Client: The target is the anti-sigma F factor antagonist from Bacillota, or possibly one domain of it.

Target sequence: MWLEKKGEALIVRLEGELDHHYASKIKDGIDGAIMVGDVRKIIFDFSRVVFMDSSGIGTIIGRYKLMQAVGGSVCAFGMSKRLNKIIAMSGILKIITIYKTEQEATGGCG

Starting minibinder: MSAAERRRKRRLKKLIASALQKMANYYLNGGDELYERRHHHHHHHLSRAARARAKAINDEARRTFDKAKKEFFALD

Backbone model:
Amino acid sequence: MWLEKKGEALIVRLEGELDHHYASKIKDGIDGAIMVGDVRKIIFDFSRVVFMDSSGIGTIIGRYKLMQAVGGSVCAFGMSKRLNKIIAMSGILKIITIYKTEQEATGGCG
Amino acid sequence: MSAAERRRKRRLKKLIASALQKMANYYLNGGDELYERRHHHHHHHLSRAARARAKAINDEARRTFDKAKKEFFALD
């Protein structure tokens, strides 16, 4: 996991499988960055993510709820077509927009 | 892919969608333990029994999602 702050956007670069152990690290890292302040957008980089279990999904939704409480936003980019088939079957994409590229996410997340 | 496999894939899609909806409802309604660090007192008005039931529903939804997703991709 790699966190990169660009202005008021926190880019969360992820890789591999988002299991319960990794999900815990993501939650702690993001929550810490939000508590420092000045984070109005969370942008998840899924371009190197190959799998996501229920813990990974719950973490993403949980961070969405946290950001909504402070008037911020959450989006993502780079999700694989295979993984997106599963996520697109639900209403979760109405909560979080998935873009193709980082540039699109940075410009569109709002 | 056989007709039977196509029918199973459709059933798995429905199970996955339902499980994701239940998970989303749980986490959006303050079910994530990390939200408790930032919660306001009004979210604590759910009874202990109501919170336990909500967690049980989410736990079942998580198991359903993880299992159905693995089977879905095995057919893919």

Consultant: Every structure here is a prediction, and each mutation's effect is inferred from those predictions rather than measured.

Client: The first round changes binder Arg62, in helix 2, to Met. The starting design has no reliable placement on the target, so the arginine has no contacts to report. How would you estimate the effect?

Consultant: Predicted binding improves, and this becomes the current lead. Met62 rests against target Ser54. An uncharged, flexible side chain probably settles there more easily than arginine, whose charge is costly to bury.

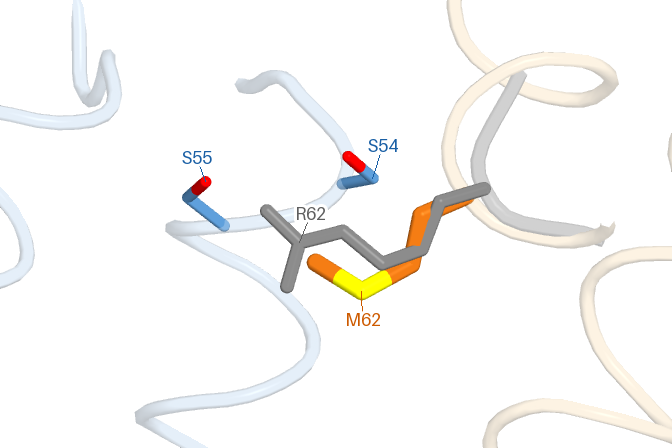
Arg62 to Met near target Ser54 and Ser55, with the old side chain gray, the new one orange and target residues blue. These views use one predicted model apiece and draw its polar contacts as dashes; the text follows the consensus of the predictions, so the two can differ.

Client: Binder Tyr27, in helix 1, lies against target Gly58 and Ile61. Could Tyr27 to Phe boost predicted binding?

Consultant: No, predicted binding stays level, so the lead stands. Phe27 covers the same residues, suggesting that the ring matters more than the hydroxyl. Elsewhere, binder Asp76 gains a salt bridge to target Lys85, but binder Asp32 nears the like-charged target Asp31, and binder Leu20 loses target Ile92.

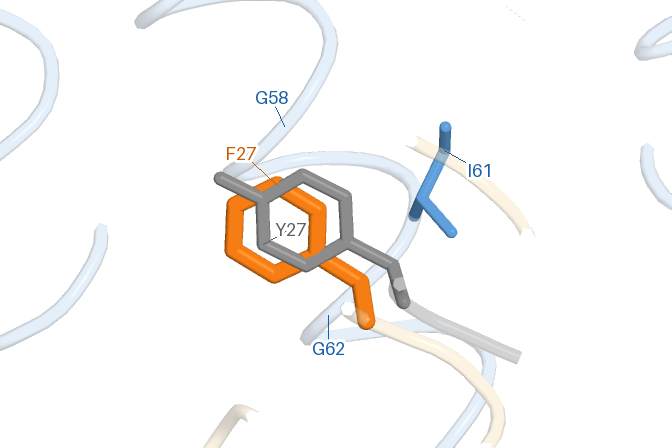
Tyr27 to Phe, with target Gly58, Ile61 and Gly62.

Client: Binder Phe65, in helix 2, touches target Asp53, Ser54, Ile57 and Ile86. Does Phe65 to Trp gain or lose affinity against the current lead?

Consultant: It loses predicted affinity, and the binder no longer has a dependable position. Phenylalanine already meets the target on several sides, so the larger indole may not fit.

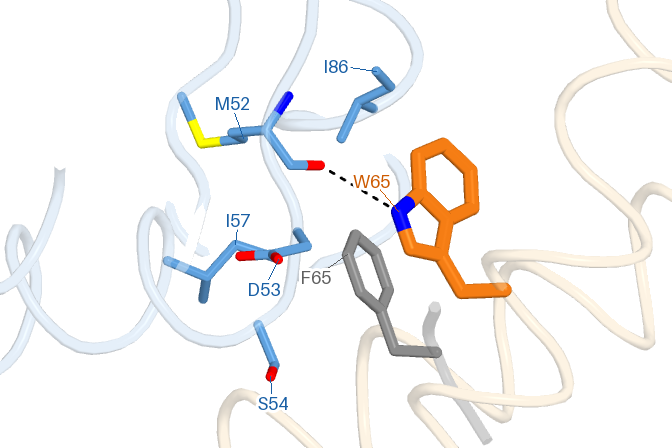
Phe65 to Trp, with target Asp53, Ser54, Ile57 and Ile86.

Client: Next, Tyr27 to Phe comes with Leu34 to Ile. The tyrosine covers target Gly58 and Ile61, and the leucine, in the binder's loop, touches target Asp31. Does the pair sacrifice binding strength?

Consultant: No, modelled strength is about preserved, and the lead is unchanged. Phe27 keeps its partners, while Ile34 finds no lasting contact. Binder Leu20, Tyr35 and Arg38 also let go of target Ile92, Ala69 and Met35, respectively, so those contacts seem dispensable.

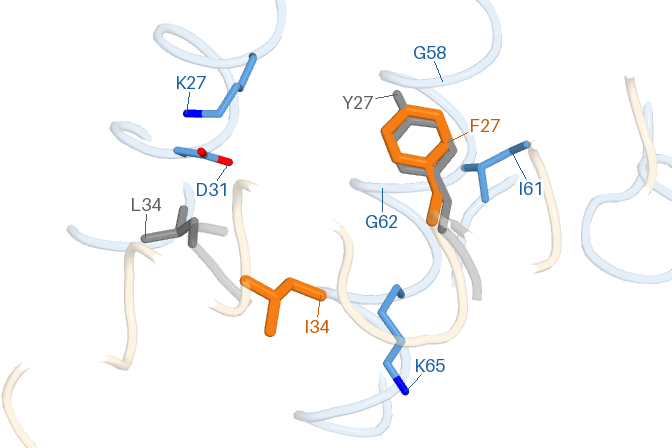
Tyr27 to Phe and Leu34 to Ile, with target Asp31, Gly58 and Ile61.

Client: Binder Leu20, in helix 1, sits among target Ile57, Ile86, Ser90 and Ile92. Is Leu20 to Met tolerated?

Consultant: No, predicted affinity is lost, and the docking becomes uncertain. Both side chains are hydrophobic, so shape is the likely issue: branched leucine may fill this spot better than a longer, floppier chain.

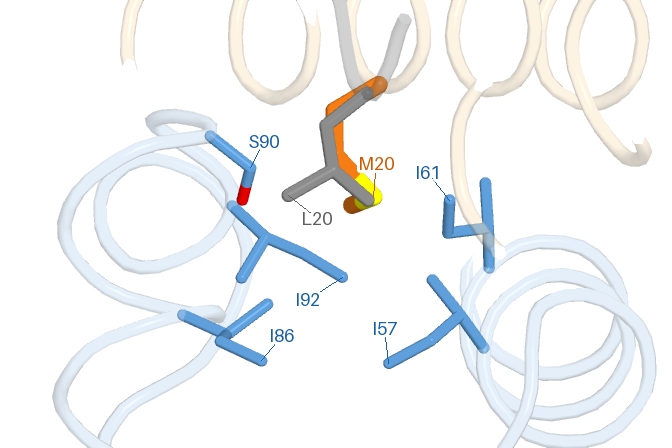
Leu20 to Met, with target Ile57, Ile86, Ser90 and Ile92.

Client: Asp32, in the binder's loop, forms a salt bridge with target Arg63. If we swap in Asp32 to Trp, does the binder hold on differently?

Consultant: Yes, its predicted hold weakens, with no trustworthy arrangement left. Tryptophan cannot replace the charge pairing, and its bulk may be awkward there.

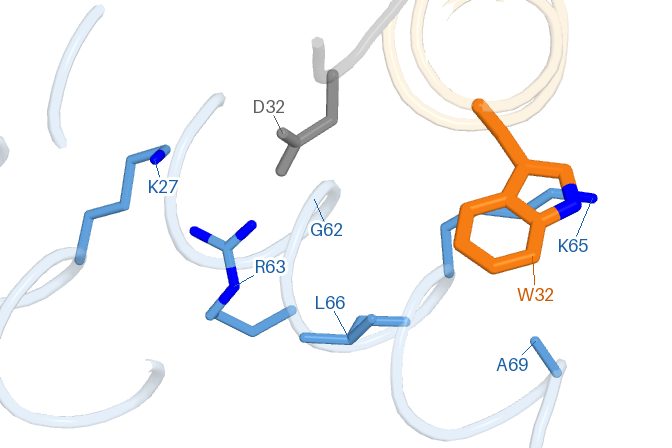
Asp32 to Trp, laid onto the earlier design's pose, with target Lys27 and Arg63.

Client: Now take Glu33 to Asn with Phe72 to Tyr. The binder's loop glutamate has no steady partner, and its helix 2 phenylalanine leans on target Met89. What is your estimate?

Consultant: Binding is expected to improve, and both mutations enter the current lead. Asn33 has no steady partner either, and Tyr72 stays on Met89. Binder Met62 adds target Ser55 and binder Phe73 adds target Lys85, while Leu20, Tyr35 and Arg38 shed the same contacts as in the Leu34 round. The binder may sit a little differently, but neither mutation can be credited alone.

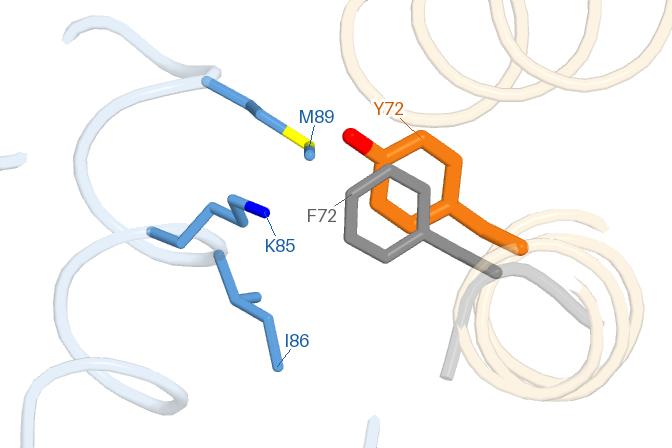
Phe72 to Tyr, with target Lys85, Ile86 and Met89.

Client: Binder Leu28, in helix 1, touches target Ile61 and Tyr64 and makes a backbone hydrogen bond to Lys65. Binder Lys69, in helix 2, touches target Phe51 and Ile86 and hydrogen-bonds to the Met52 backbone. Could Leu28 to Lys with Lys69 to Pro strengthen modelled binding?

Consultant: No, predicted binding falls sharply, and no convincing complex forms. Lysine brings charge to a hydrophobic contact, while proline removes the side-chain hydrogen bond and tends to disrupt helices. Either could be responsible.

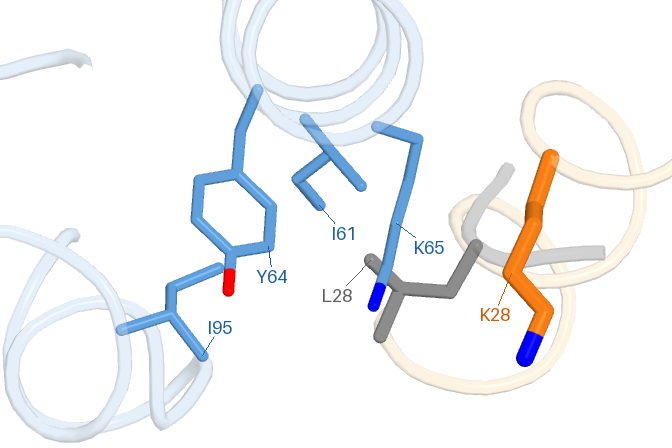
Leu28 to Lys, with target Ile61, Tyr64 and Lys65.

Client: In the current lead, binder Leu20 contacts target Ile57, Met89 and Ser90. Does Leu20 to Lys gain or lose affinity?

Consultant: It loses a great deal of predicted affinity, and its placement is unresolved. Burying a charge in this largely nonpolar patch is probably costly. Together with the methionine result, this suggests that the site needs both hydrophobicity and a particular shape.

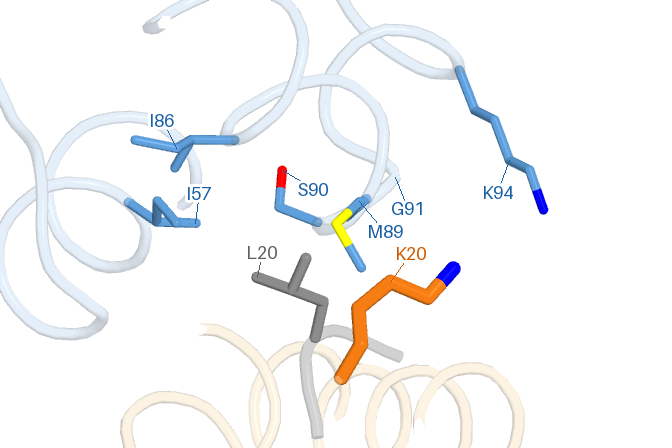
Leu20 to Lys, with target Ile57, Met89 and Ser90.

Client: Binder Met23, in helix 1, lies on target Ser54 and Ile57, and Glu36, in the binder's loop, just grazes target Lys65. Does Met23 to Thr with Glu36 to Gly sacrifice strength?

Consultant: Yes, much of the computed strength goes, along with any clear docking position. Threonine may be too short to reach the methionine's partners, and glycine may loosen the loop. Their effects cannot be separated here.

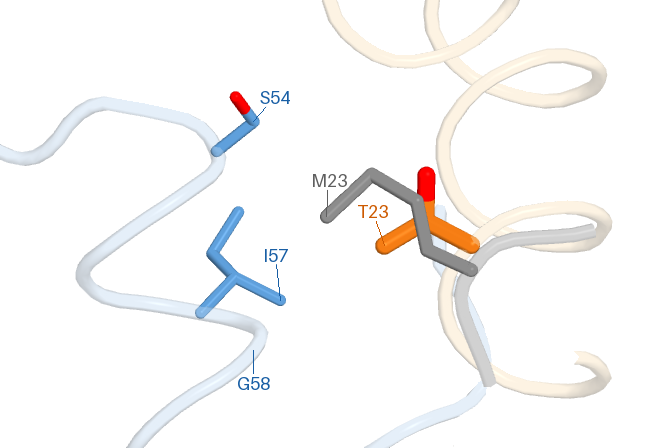
Met23 to Thr, with target Ser54, Ile57 and Gly58.

Client: Binder Asp32 now touches target Lys27 as well as pairing with Arg63. Binder Phe73, in helix 2, meets target Arg82, Lys85 and Ile86. Is Asp32 to Trp with Phe73 to Trp tolerated?

Consultant: No, the predicted loss is large. Trp32 makes no stable contact, so the salt bridge is gone. Trp73 keeps Arg82 and Ile86 and trades Lys85 for target Phe51. Asp32 to Trp was unfavorable alone in an earlier lead, so it probably contributes, but the share of Trp73 is unknown.

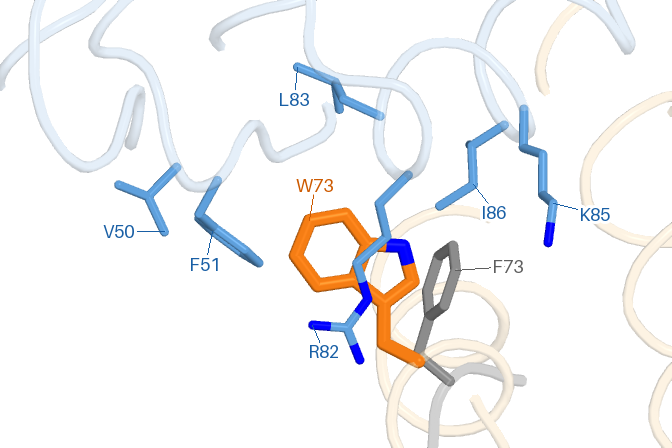
Phe73 to Trp, with target Phe51, Arg82, Lys85 and Ile86.

Client: Suppose we swap in Tyr27 to Met and Phe73 to Met. Those binder rings cover target Gly58 and Ile61, and Arg82, Lys85 and Ile86, respectively. Does the hold change?

Consultant: Yes, the modelled hold is far weaker, and the binder finds no definite seat. Flat rings may cover these surfaces better than flexible chains, especially over a glycine, which leaves the target's helix exposed. That fits Phe being accepted at 27, though either mutation could cause this loss.

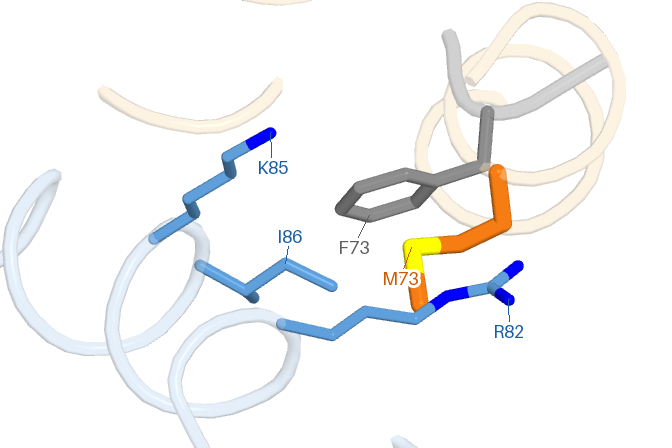
Phe73 to Met, with target Arg82, Lys85 and Ile86.

Client: Binder Lys69 touches target Phe51 and Ile86 and hydrogen-bonds to the Met52 backbone. What do you expect from Lys69 to Gln?

Consultant: Predicted binding improves, making this the current lead. Gln69 keeps all those interactions, while binder Phe73 loses target Lys85. The contacts don't explain the gain, but a neutral amide may supply the hydrogen bond without the cost of partly burying a charge.

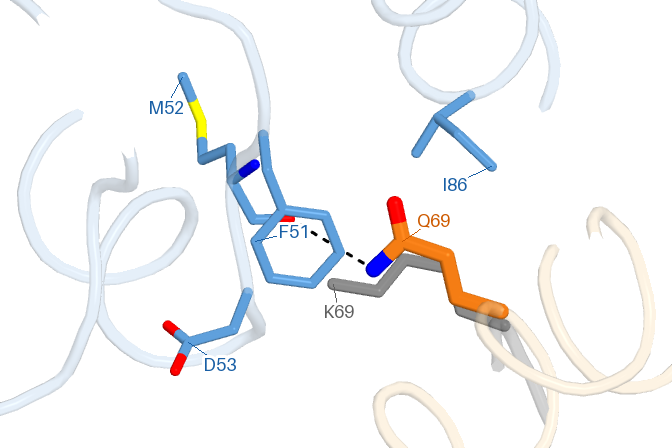
Lys69 to Gln, with target Phe51, Met52 and Ile86.

Client: With that glutamine against target Phe51 and Ile86 and bonded to the Met52 backbone, could Gln69 to Phe boost predicted binding?

Consultant: No, predicted binding weakens, so Gln69 stays. Phe69 touches target Phe51, Leu83 and Ile86 but cannot donate the hydrogen bond. Binder Phe73 gains target Phe51 and a backbone hydrogen bond to Arg82, binder Tyr35 reaches target Val70, and binder Phe65 loses Ile86. The added packing apparently fails to repay those losses.

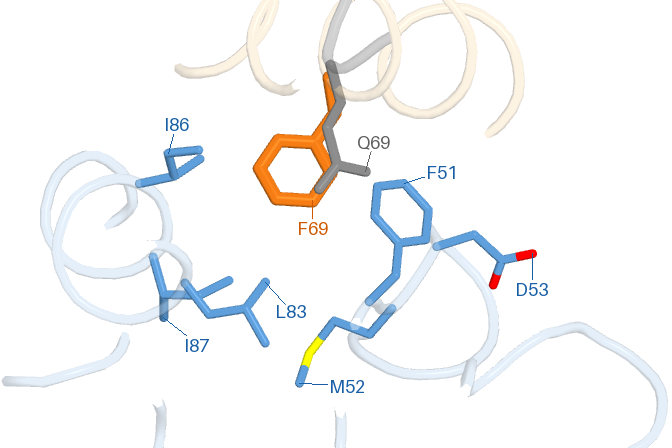
Gln69 to Phe, with target Phe51, Met52, Leu83 and Ile86.

Client: Binder Ala24, in helix 1, only brushes target Ile61, and His43, in the binder's loop, has no regular contact. Does Ala24 to Met with His43 to Tyr gain or lose affinity?

Consultant: It gains predicted affinity, and both mutations join the current lead. Met24 reaches target Gly91, Ile92 and Ile95, and binder Ala17 now meets target Met89. Tyr43 still has no regular contact. Covering a hydrophobic patch beyond alanine's reach is a plausible reason, although neither mutation is tested alone.

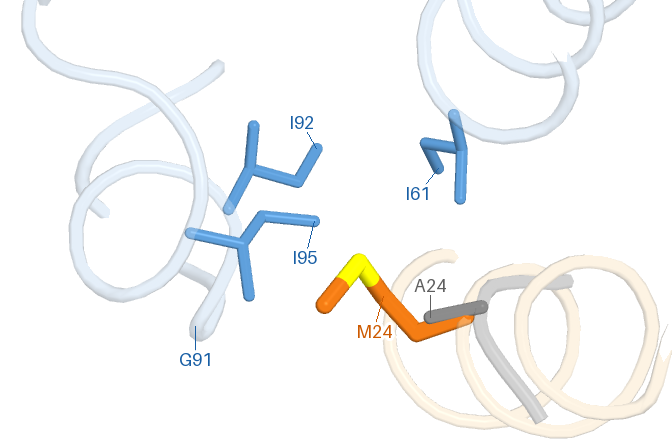
Ala24 to Met, with target Gly91, Ile92 and Ile95.

Client: Binder Tyr27 still covers target Gly58 and Ile61, and binder Glu36 lightly touches target Leu66. Does Tyr27 to Phe with Glu36 to Leu sacrifice strength?

Consultant: No, predicted strength is about the same, and neither mutation is kept. Phe27 retains its contacts and Leu36 settles against target Lys65 and Leu66, but binder Met24 loses target Ile95. The gain and loss may offset each other.

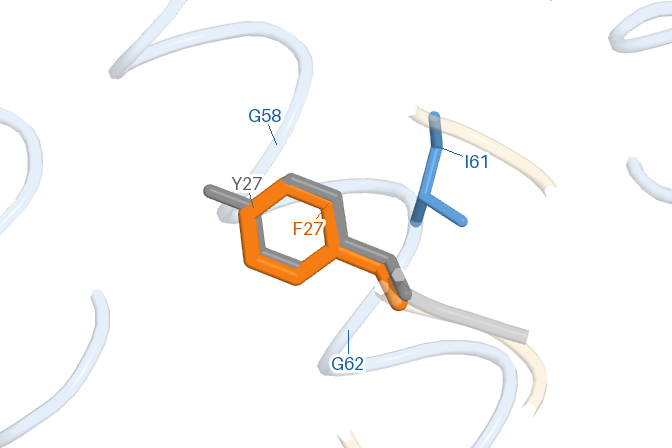
Tyr27 to Phe, with target Gly58, Ile61 and Gly62.

Client: Which design is best overall?

Consultant: The one carrying Ala24 to Met, Glu33 to Asn, His43 to Tyr, Arg62 to Met, Lys69 to Gln and Phe72 to Tyr. Its predicted binding is far better than the start's, and its interface is modelled with confidence.

Final sequence: MSAAERRRKRRLKKLIASALQKMMNYYLNGGDNLYERRHHHHYHHLSRAARARAKAINDEAMRTFDKAQKEYFALD

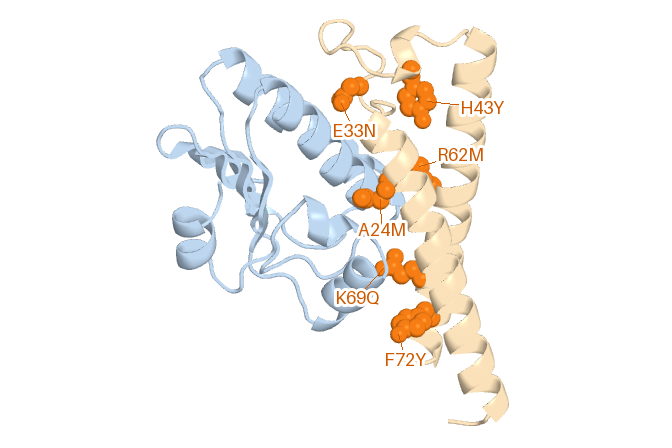
The final complex, with the target pale blue, the binder pale orange and side chains that differ from the start as orange spheres.

Client: What does this target want from a binder?

Consultant: The predictions favor two helices presenting mostly hydrophobic side chains. On binder helix 1, that means Leu20 against target Ile57 and Ser90, Met23 against Ser54 and Ile57, and Met24 reaching Ile92 and Ile95. Position 27 takes Tyr or Phe over target Gly58 and Ile61, with Leu28 against Ile61 and Tyr64.

On binder helix 2, they favor uncharged Met62 beside target Ser54, Phe65 against Ile57 and Ile86, and rings at 72 and 73 along the target helix spanning Arg82 to Met89. Position 69 does best with a neutral hydrogen-bond donor for the target's Met52 backbone. In the binder's loop, they favor keeping Asp32, although in the final model it is Asn33 that bonds to target Arg63.

They argue against Lys or Met at binder position 20, Trp at 32 or 65, and Phe at 69. Lys28, Pro69, Thr23, Gly36, Met27, and Met or Trp at 73 also look risky, though each appears only alongside another mutation.